The surface that this nanobody covered on the 2'-5' RNA ligase from Hymenobacter consisted of neighbouring β-strands, the loops beside them and a stretch of the C-terminal tail. It offered a mixture of small residues, larger hydrophobic side chains and a few polar groups. Every complex described here was a computed model, and every binding outcome was a prediction drawn from those models rather than a measurement.

The target sequence was: MNLYLVALLPPEPIRSEVWALKQEVHQRTGSRNAISLPAHITLVPPLRQPPAFDAAAAAALRAFAATQSACAIGLENFAWFQRRTLYVHVSRPAAVQELHNALYQWCATRLPVVPAPTRPFVPHVTLATRDLPPDMTAALHAEFQRRTYIASAIWHELVLFRHDGRNWQPRETLHLPFGIPTPE

The starting nanobody was: QVQLVESGGGLVQAGGSLRLSCAASGRTDSIRFMGWFRQAPGKEREFVAVVDWDTGITDYAHSVKGRFTISRDNAKNTVYLQMNSLKPEDTAVYYCAVKLKGSLNNDFDYWGQGTQVTVSS

The predicted pose of the binder on its target:
């Protein structure tokens, strides 16, 4: 059994900039859950499946990606879920919301083992989560409330990640088209 | 369904500037991306710049980032490419292109006729 996750990843320089923020919080707090993955927006949260899911998911997602467009996404400052999860706020969520909805509609017919979402989708880029020491959250909240981070880009990397009990690894990196010139 | 008309090309000395325009007409309520590509003689067409029509968020080829700026005027259904610090290697035919919402194509759906930009040293 492996864990699988589907995510949308930012281009550079956002990828490196957000990674640096993840590393800063890790170094200051010891929290390590968020540094197990690069900067990303989660579309399908961790799903436990047998190894046979690997090839089926890769094929289904490859076909899905060919029908979708890259997402224009704005990032703006920081926020918290329930004082436990620190994240970069997505200020322009419409395109990634549409991608998320299309993905689950696709999975309903092409990869039905993926369960329907159980809560509303709130796109975000996690910097630290559940293993953040409780005695450090008030200071981090006060600091990050005053900090600024503003970036926007078109994101085009849809990634199937697999966790084999040790590490998250990209199993399939899929490119969402937005204007790749026709060869020749 | 969408017609594209480029303008603003011409001859300019290295270090100079040009501004390209592209006006869209027809079914413009379905535009997802609008952008610019270029093709030099004997080379493949390459991406230059794109704007997401709804959000105004932009992207650029590495070779033009910092020198070129794409912008849009939604009221006129027009996209612009401001080209500064022009180099001889920017010499090409510049094409405006549109990608529609829901397109099943990996490429852009509609293309303009192209406008020549020539940068002399």

Numbering ran sequentially along each chain, not by an antibody scheme. In the starting model, the binder's CDR2 lay across the strands, while its F33, F47, V50 and F108 gathered around target F178 in the tail. Each mutant was made from the best design so far, the baseline, and compared with it.

The first mutant, T55E in CDR2, was predicted to destabilize the complex. The threonine had rested against target R92, so a glutamate might have been expected to form a salt bridge. However, the mutant could not be placed reliably on the target, which suggested that a nearby opposite charge was not enough to make up for losing the compact threonine. The starting design remained the baseline.

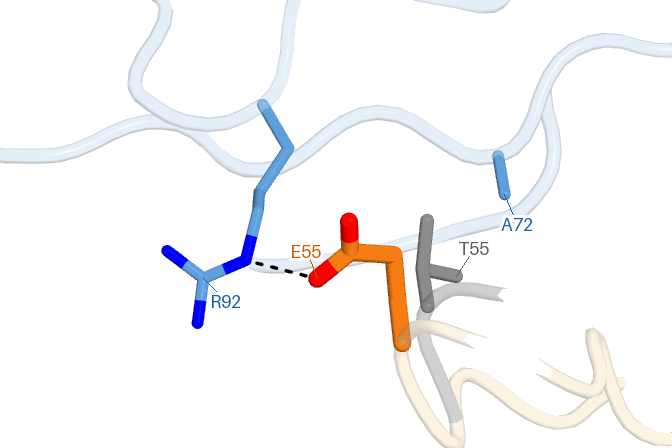
T55E is shown with target A72 and R92, with the old side chain in gray, the new one in orange and target residues in blue. The close-ups each come from a single predicted structure, whose polar contacts are dashed; a bond that most other predictions lack is treated as absent in the text.

D59P, at the end of CDR2, was predicted to be very harmful. The aspartate had packed against target I154, and with proline there was no convincing bound arrangement. Proline lacks a backbone NH and restricts the main chain, so it may have distorted this part of the binder as well as removing the aspartate's contact.

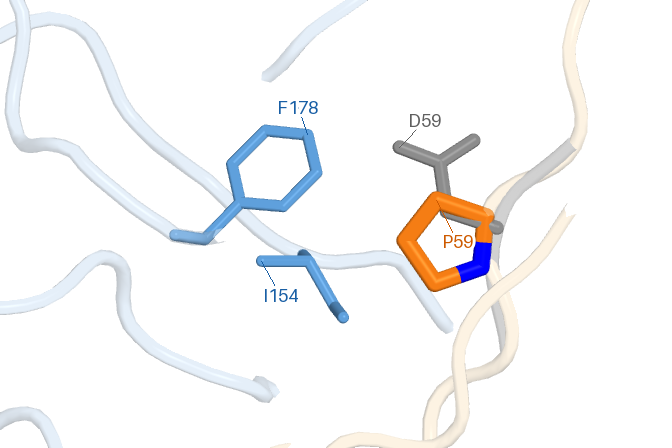
D59P is laid onto the baseline pose beside target I154 and F178.

With I57V, also in CDR2, the modelled interface deteriorated sharply. The isoleucine had bridged two target strands, touching A72 and I73 on one and S152 and A153 on the other. Valine is only one carbon smaller, yet the mutant had no dependable pose. Against such small target side chains, the extra reach of isoleucine probably mattered.

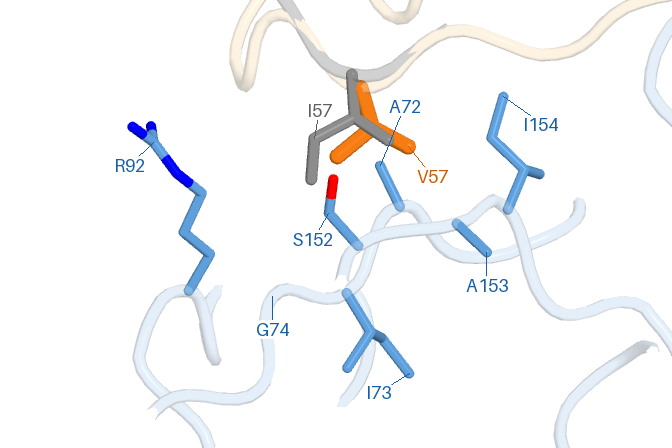
I57V is laid onto the baseline pose among target A72, I73, S152 and A153.

The CDR3 change L104K was predicted to stabilize the complex. Leucine had only grazed target A66 and T67 at the end of a helix, and lysine just brushed A66. Further along the loop, binder N106 gained a main-chain hydrogen bond with the backbone of target G179. Lysine may have suited this lightly engaged position better and let CDR3 settle against the tail. L104K was carried forward.

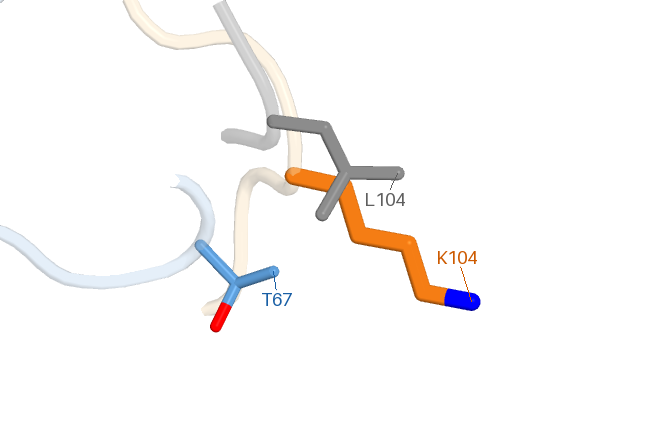
L104K is shown near target T67.

On that new baseline, I57F was predicted to destabilize the complex severely. Isoleucine's packing across the two target strands gave way to a model with no trustworthy placement. Phenylalanine kept the hydrophobic character, so the likely problem was shape, with a broad, rigid ring fitting poorly where a branched aliphatic group had sat.

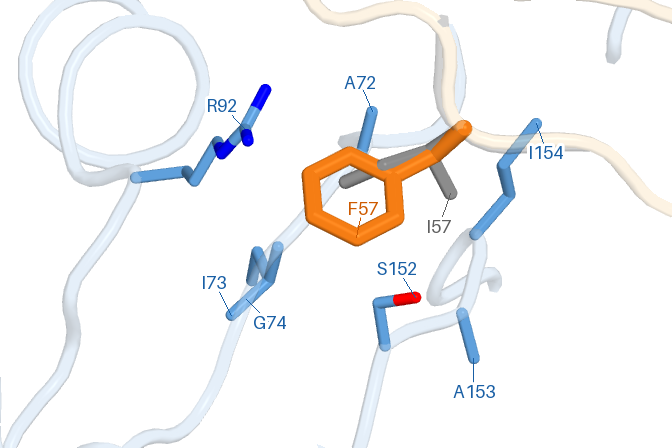
I57F is overlaid on the baseline pose with target A72, I73, S152 and A153.

F108Y in CDR3 was predicted to do serious harm. The phenylalanine had lain against target F178 and G179, and the tyrosine mutant did not settle into a clear binding mode. A hydroxyl is costly to bury without a hydrogen-bond partner, which may have been the difficulty in this largely apolar cluster.

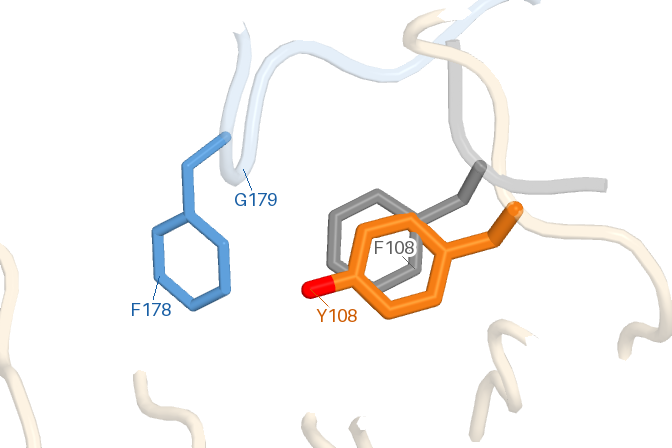
F108Y is shown beside target F178 and G179.

The modelled interface deteriorated badly with F33L in CDR1. Binder F33 had touched both I154 and F178 of the target, linking the strand surface to the tail, whereas the leucine mutant's position was uncertain. Leucine is hydrophobic too, but perhaps lacked the flat face and length needed to cover both.

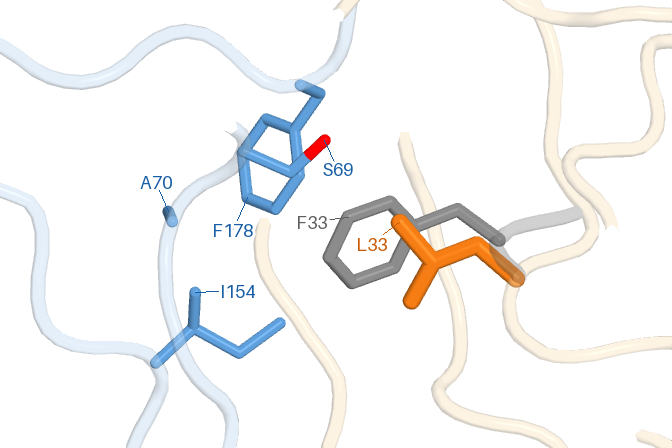
F33L is shown with target S69, A70, I154 and F178.

F33W put a larger ring at the same position and was predicted to be harmful, though less so than leucine. Tryptophan still packed on target I154 and F178, so the contacts alone did not explain the loss. An aromatic face seemed able to preserve the arrangement, with the bulkier indole perhaps fitting less comfortably.

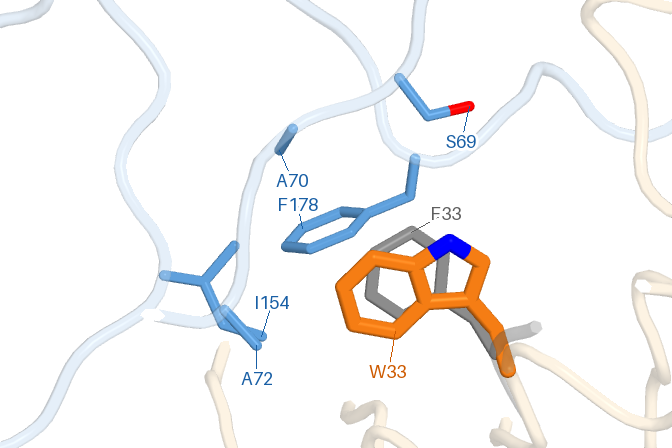
F33W is shown with target S69, A70, A72, I154 and F178.

The next mutant, F33Y, was predicted to destabilize the complex greatly. No reliable pose remained to show whether tyrosine could keep the contacts with target I154 and F178. Taken together, the three replacements suggested that this position needed an aromatic ring of moderate size without a polar tip, and phenylalanine stayed.

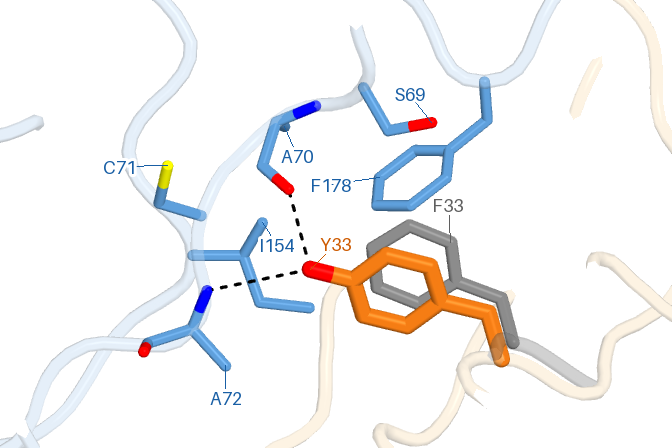
F33Y is shown among target residues including A70, C71, I154 and F178.

T55E was then tried on the baseline carrying K104, where it was predicted to be very harmful. Here the threonine had both packed against target R92 and made a backbone hydrogen bond with it. The glutamate mutant again lacked a credible placement, consistent with a preference for a short, neutral side chain at this spot.

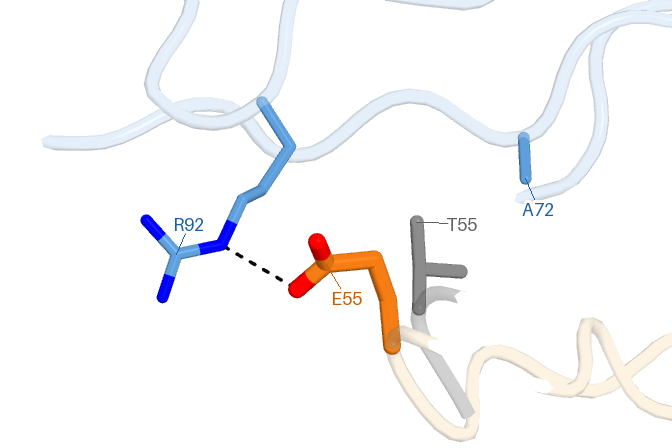
T55E is shown next to target A72 and R92.

R32W in CDR1 made the modelled interface deteriorate steeply. Arginine had donated a hydrogen bond to the backbone of target A70, and with tryptophan the binder's orientation became doubtful. A stiff indole probably could not follow the path that a slender, flexible side chain had taken to this loop.

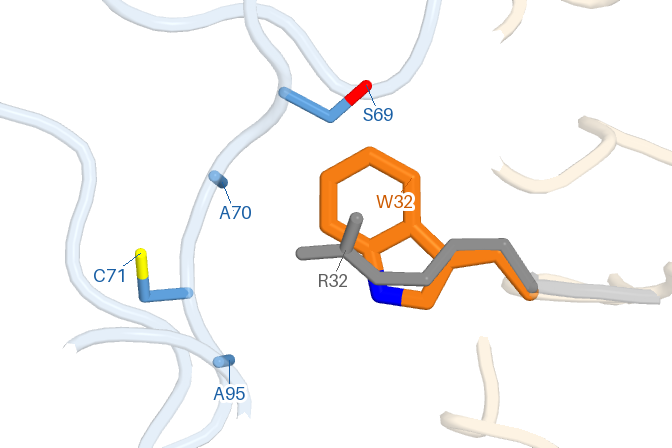
R32W is laid onto the baseline pose near target S69, A70, C71 and A95.

I57V, repeated in the presence of K104, was again predicted to be strongly destabilizing. The isoleucine's contacts with the target strands had no well-defined counterpart in the mutant. The earlier gain in CDR3 apparently did not compensate for trimming this CDR2 side chain.

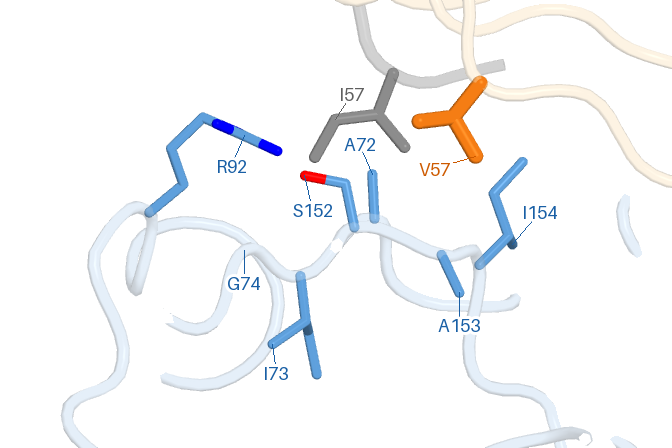
I57V is shown with target residues including A72, I73, S152 and A153.

D29F in CDR1 was predicted to be helpful. Neither aspartate nor phenylalanine made a persistent contact with the target, and elsewhere binder D107 lost a hydrogen bond to target T182, so the contacts did not account for the gain. An indirect effect on the shape of CDR1 was one possibility. F29 joined K104 in the baseline.

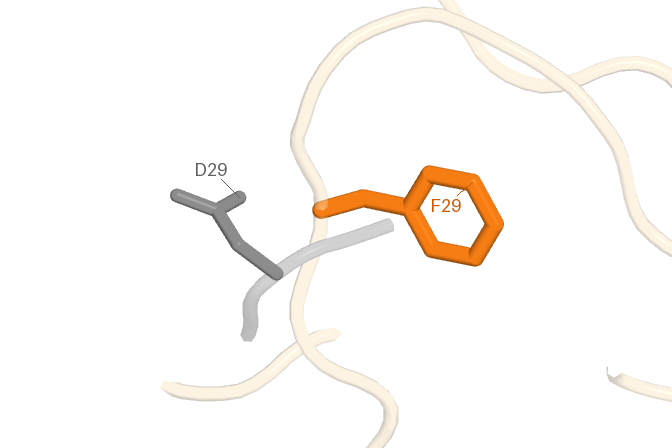
D29F is shown with no target residue close enough to be drawn.

A large destabilization was predicted for I57E. In this baseline the isoleucine had covered target A72, S152 and A153, while the glutamate mutant could not be positioned with any certainty. Burying a carboxylate against alanines would probably have been costly. Smaller, aromatic and charged replacements had now all fared poorly, pointing to a need for both the shape and the apolar character of isoleucine.

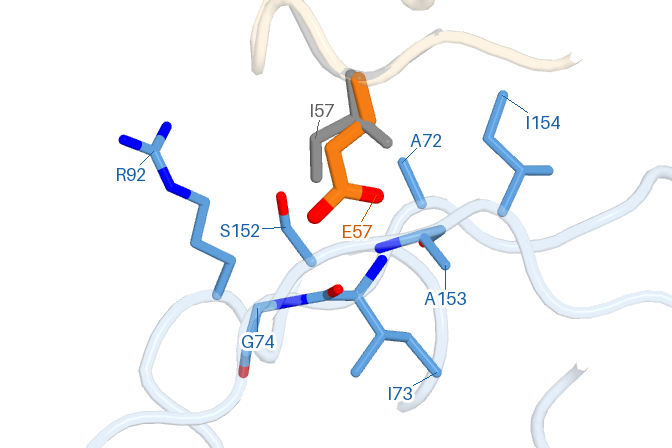
I57E is overlaid on the baseline pose beside target A72, I73, S152 and A153.

R32K was predicted to be harmless but brought no clear benefit. Lysine leaned on target S69 instead of hydrogen bonding to the backbone of A70, and binder D59 lost its hydrogen bond to target H156 and its packing on F178. Those contacts therefore seemed dispensable here. Set beside R32W, the result suggested that a flexible, basic side chain mattered more than the particular bond. The baseline kept arginine.

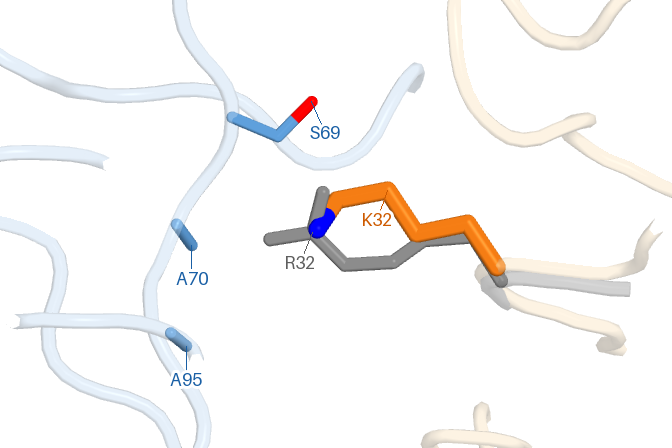
R32K is shown near target S69, A70 and A95.

With D107L in CDR3, the modelled interface improved greatly. The aspartate had by now only skimmed target G179, I180 and T182, whereas leucine packed against G179, I180 and P181. This piece of the tail is apolar, so a leucine plausibly suited it better than a charge that needed water. The surroundings adjusted too: framework R45 of the binder met target I180, and binder N106 packed on target Q68 and hydrogen bonded to its backbone, although binder F108 stopped packing on G179. D107L entered the baseline.

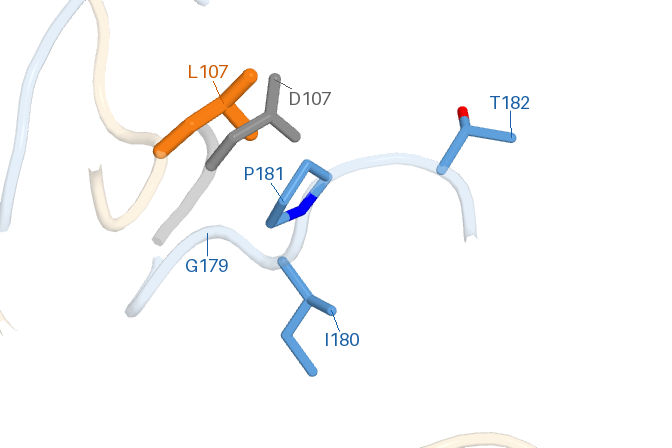
D107L is shown with target G179, I180, P181 and T182.

T58I in CDR2 was predicted to leave the stability of the complex about the same. Threonine and isoleucine each made only glancing contact with target I154, so the added hydrophobic surface probably had little to bury against. Binder N106 picked up a contact with target T67 without evident benefit, and the change was not kept.

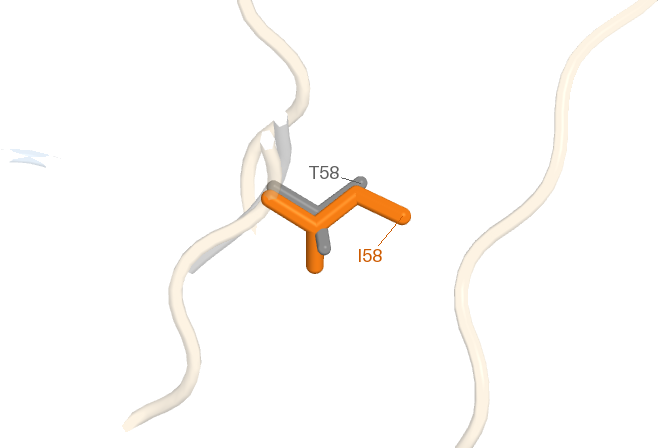
T58I is shown without target residues, none being near enough to draw.

The best design therefore combined D29F, L104K and D107L. It was predicted to form a far more stable complex than the starting nanobody, and its interface was modelled with confidence.

Its sequence was: QVQLVESGGGLVQAGGSLRLSCAASGRTFSIRFMGWFRQAPGKEREFVAVVDWDTGITDYAHSVKGRFTISRDNAKNTVYLQMNSLKPEDTAVYYCAVKLKGSKNNLFDYWGQGTQVTVSS

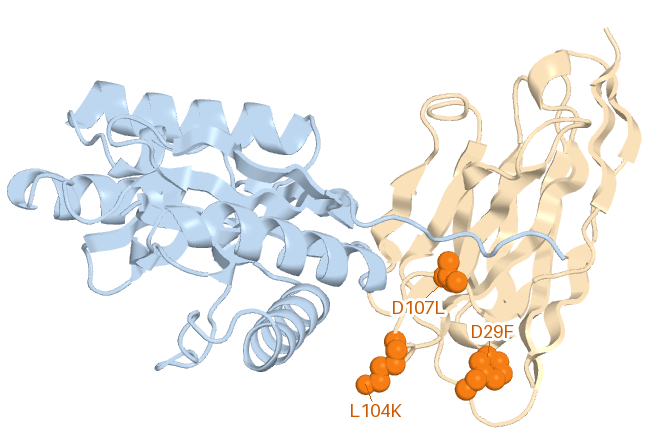
The whole final complex is shown with the target in pale blue, the binder in pale orange and the side chains that differ from the start as orange spheres.

Overall, the predictions favored a binder that wrapped the target's tail in hydrophobic side chains. Target F178 was the centre, surrounded by binder F33, F37, F47, V50 and F108, while L107 and framework W111 covered target I180 and P181. Phenylalanine was the best residue tried at binder positions 33 and 108, and leucine was much preferred to aspartate at 107. Main-chain hydrogen bonds from binder N106 and F108 to target G179 accompanied this packing. On and beside the strands, the models favored isoleucine at binder position 57, threonine over glutamate at 55, and either arginine or lysine at 32. Outside the main contacts, they preferred lysine at 104 and phenylalanine at 29 for less certain reasons, and accepted threonine or isoleucine at 58. The things to avoid in the binder, according to these predictions, were tyrosine at 33 or 108, a smaller or bulkier side chain at 33 or 57, glutamate at 55 or 57, tryptophan at 32 and proline at 59.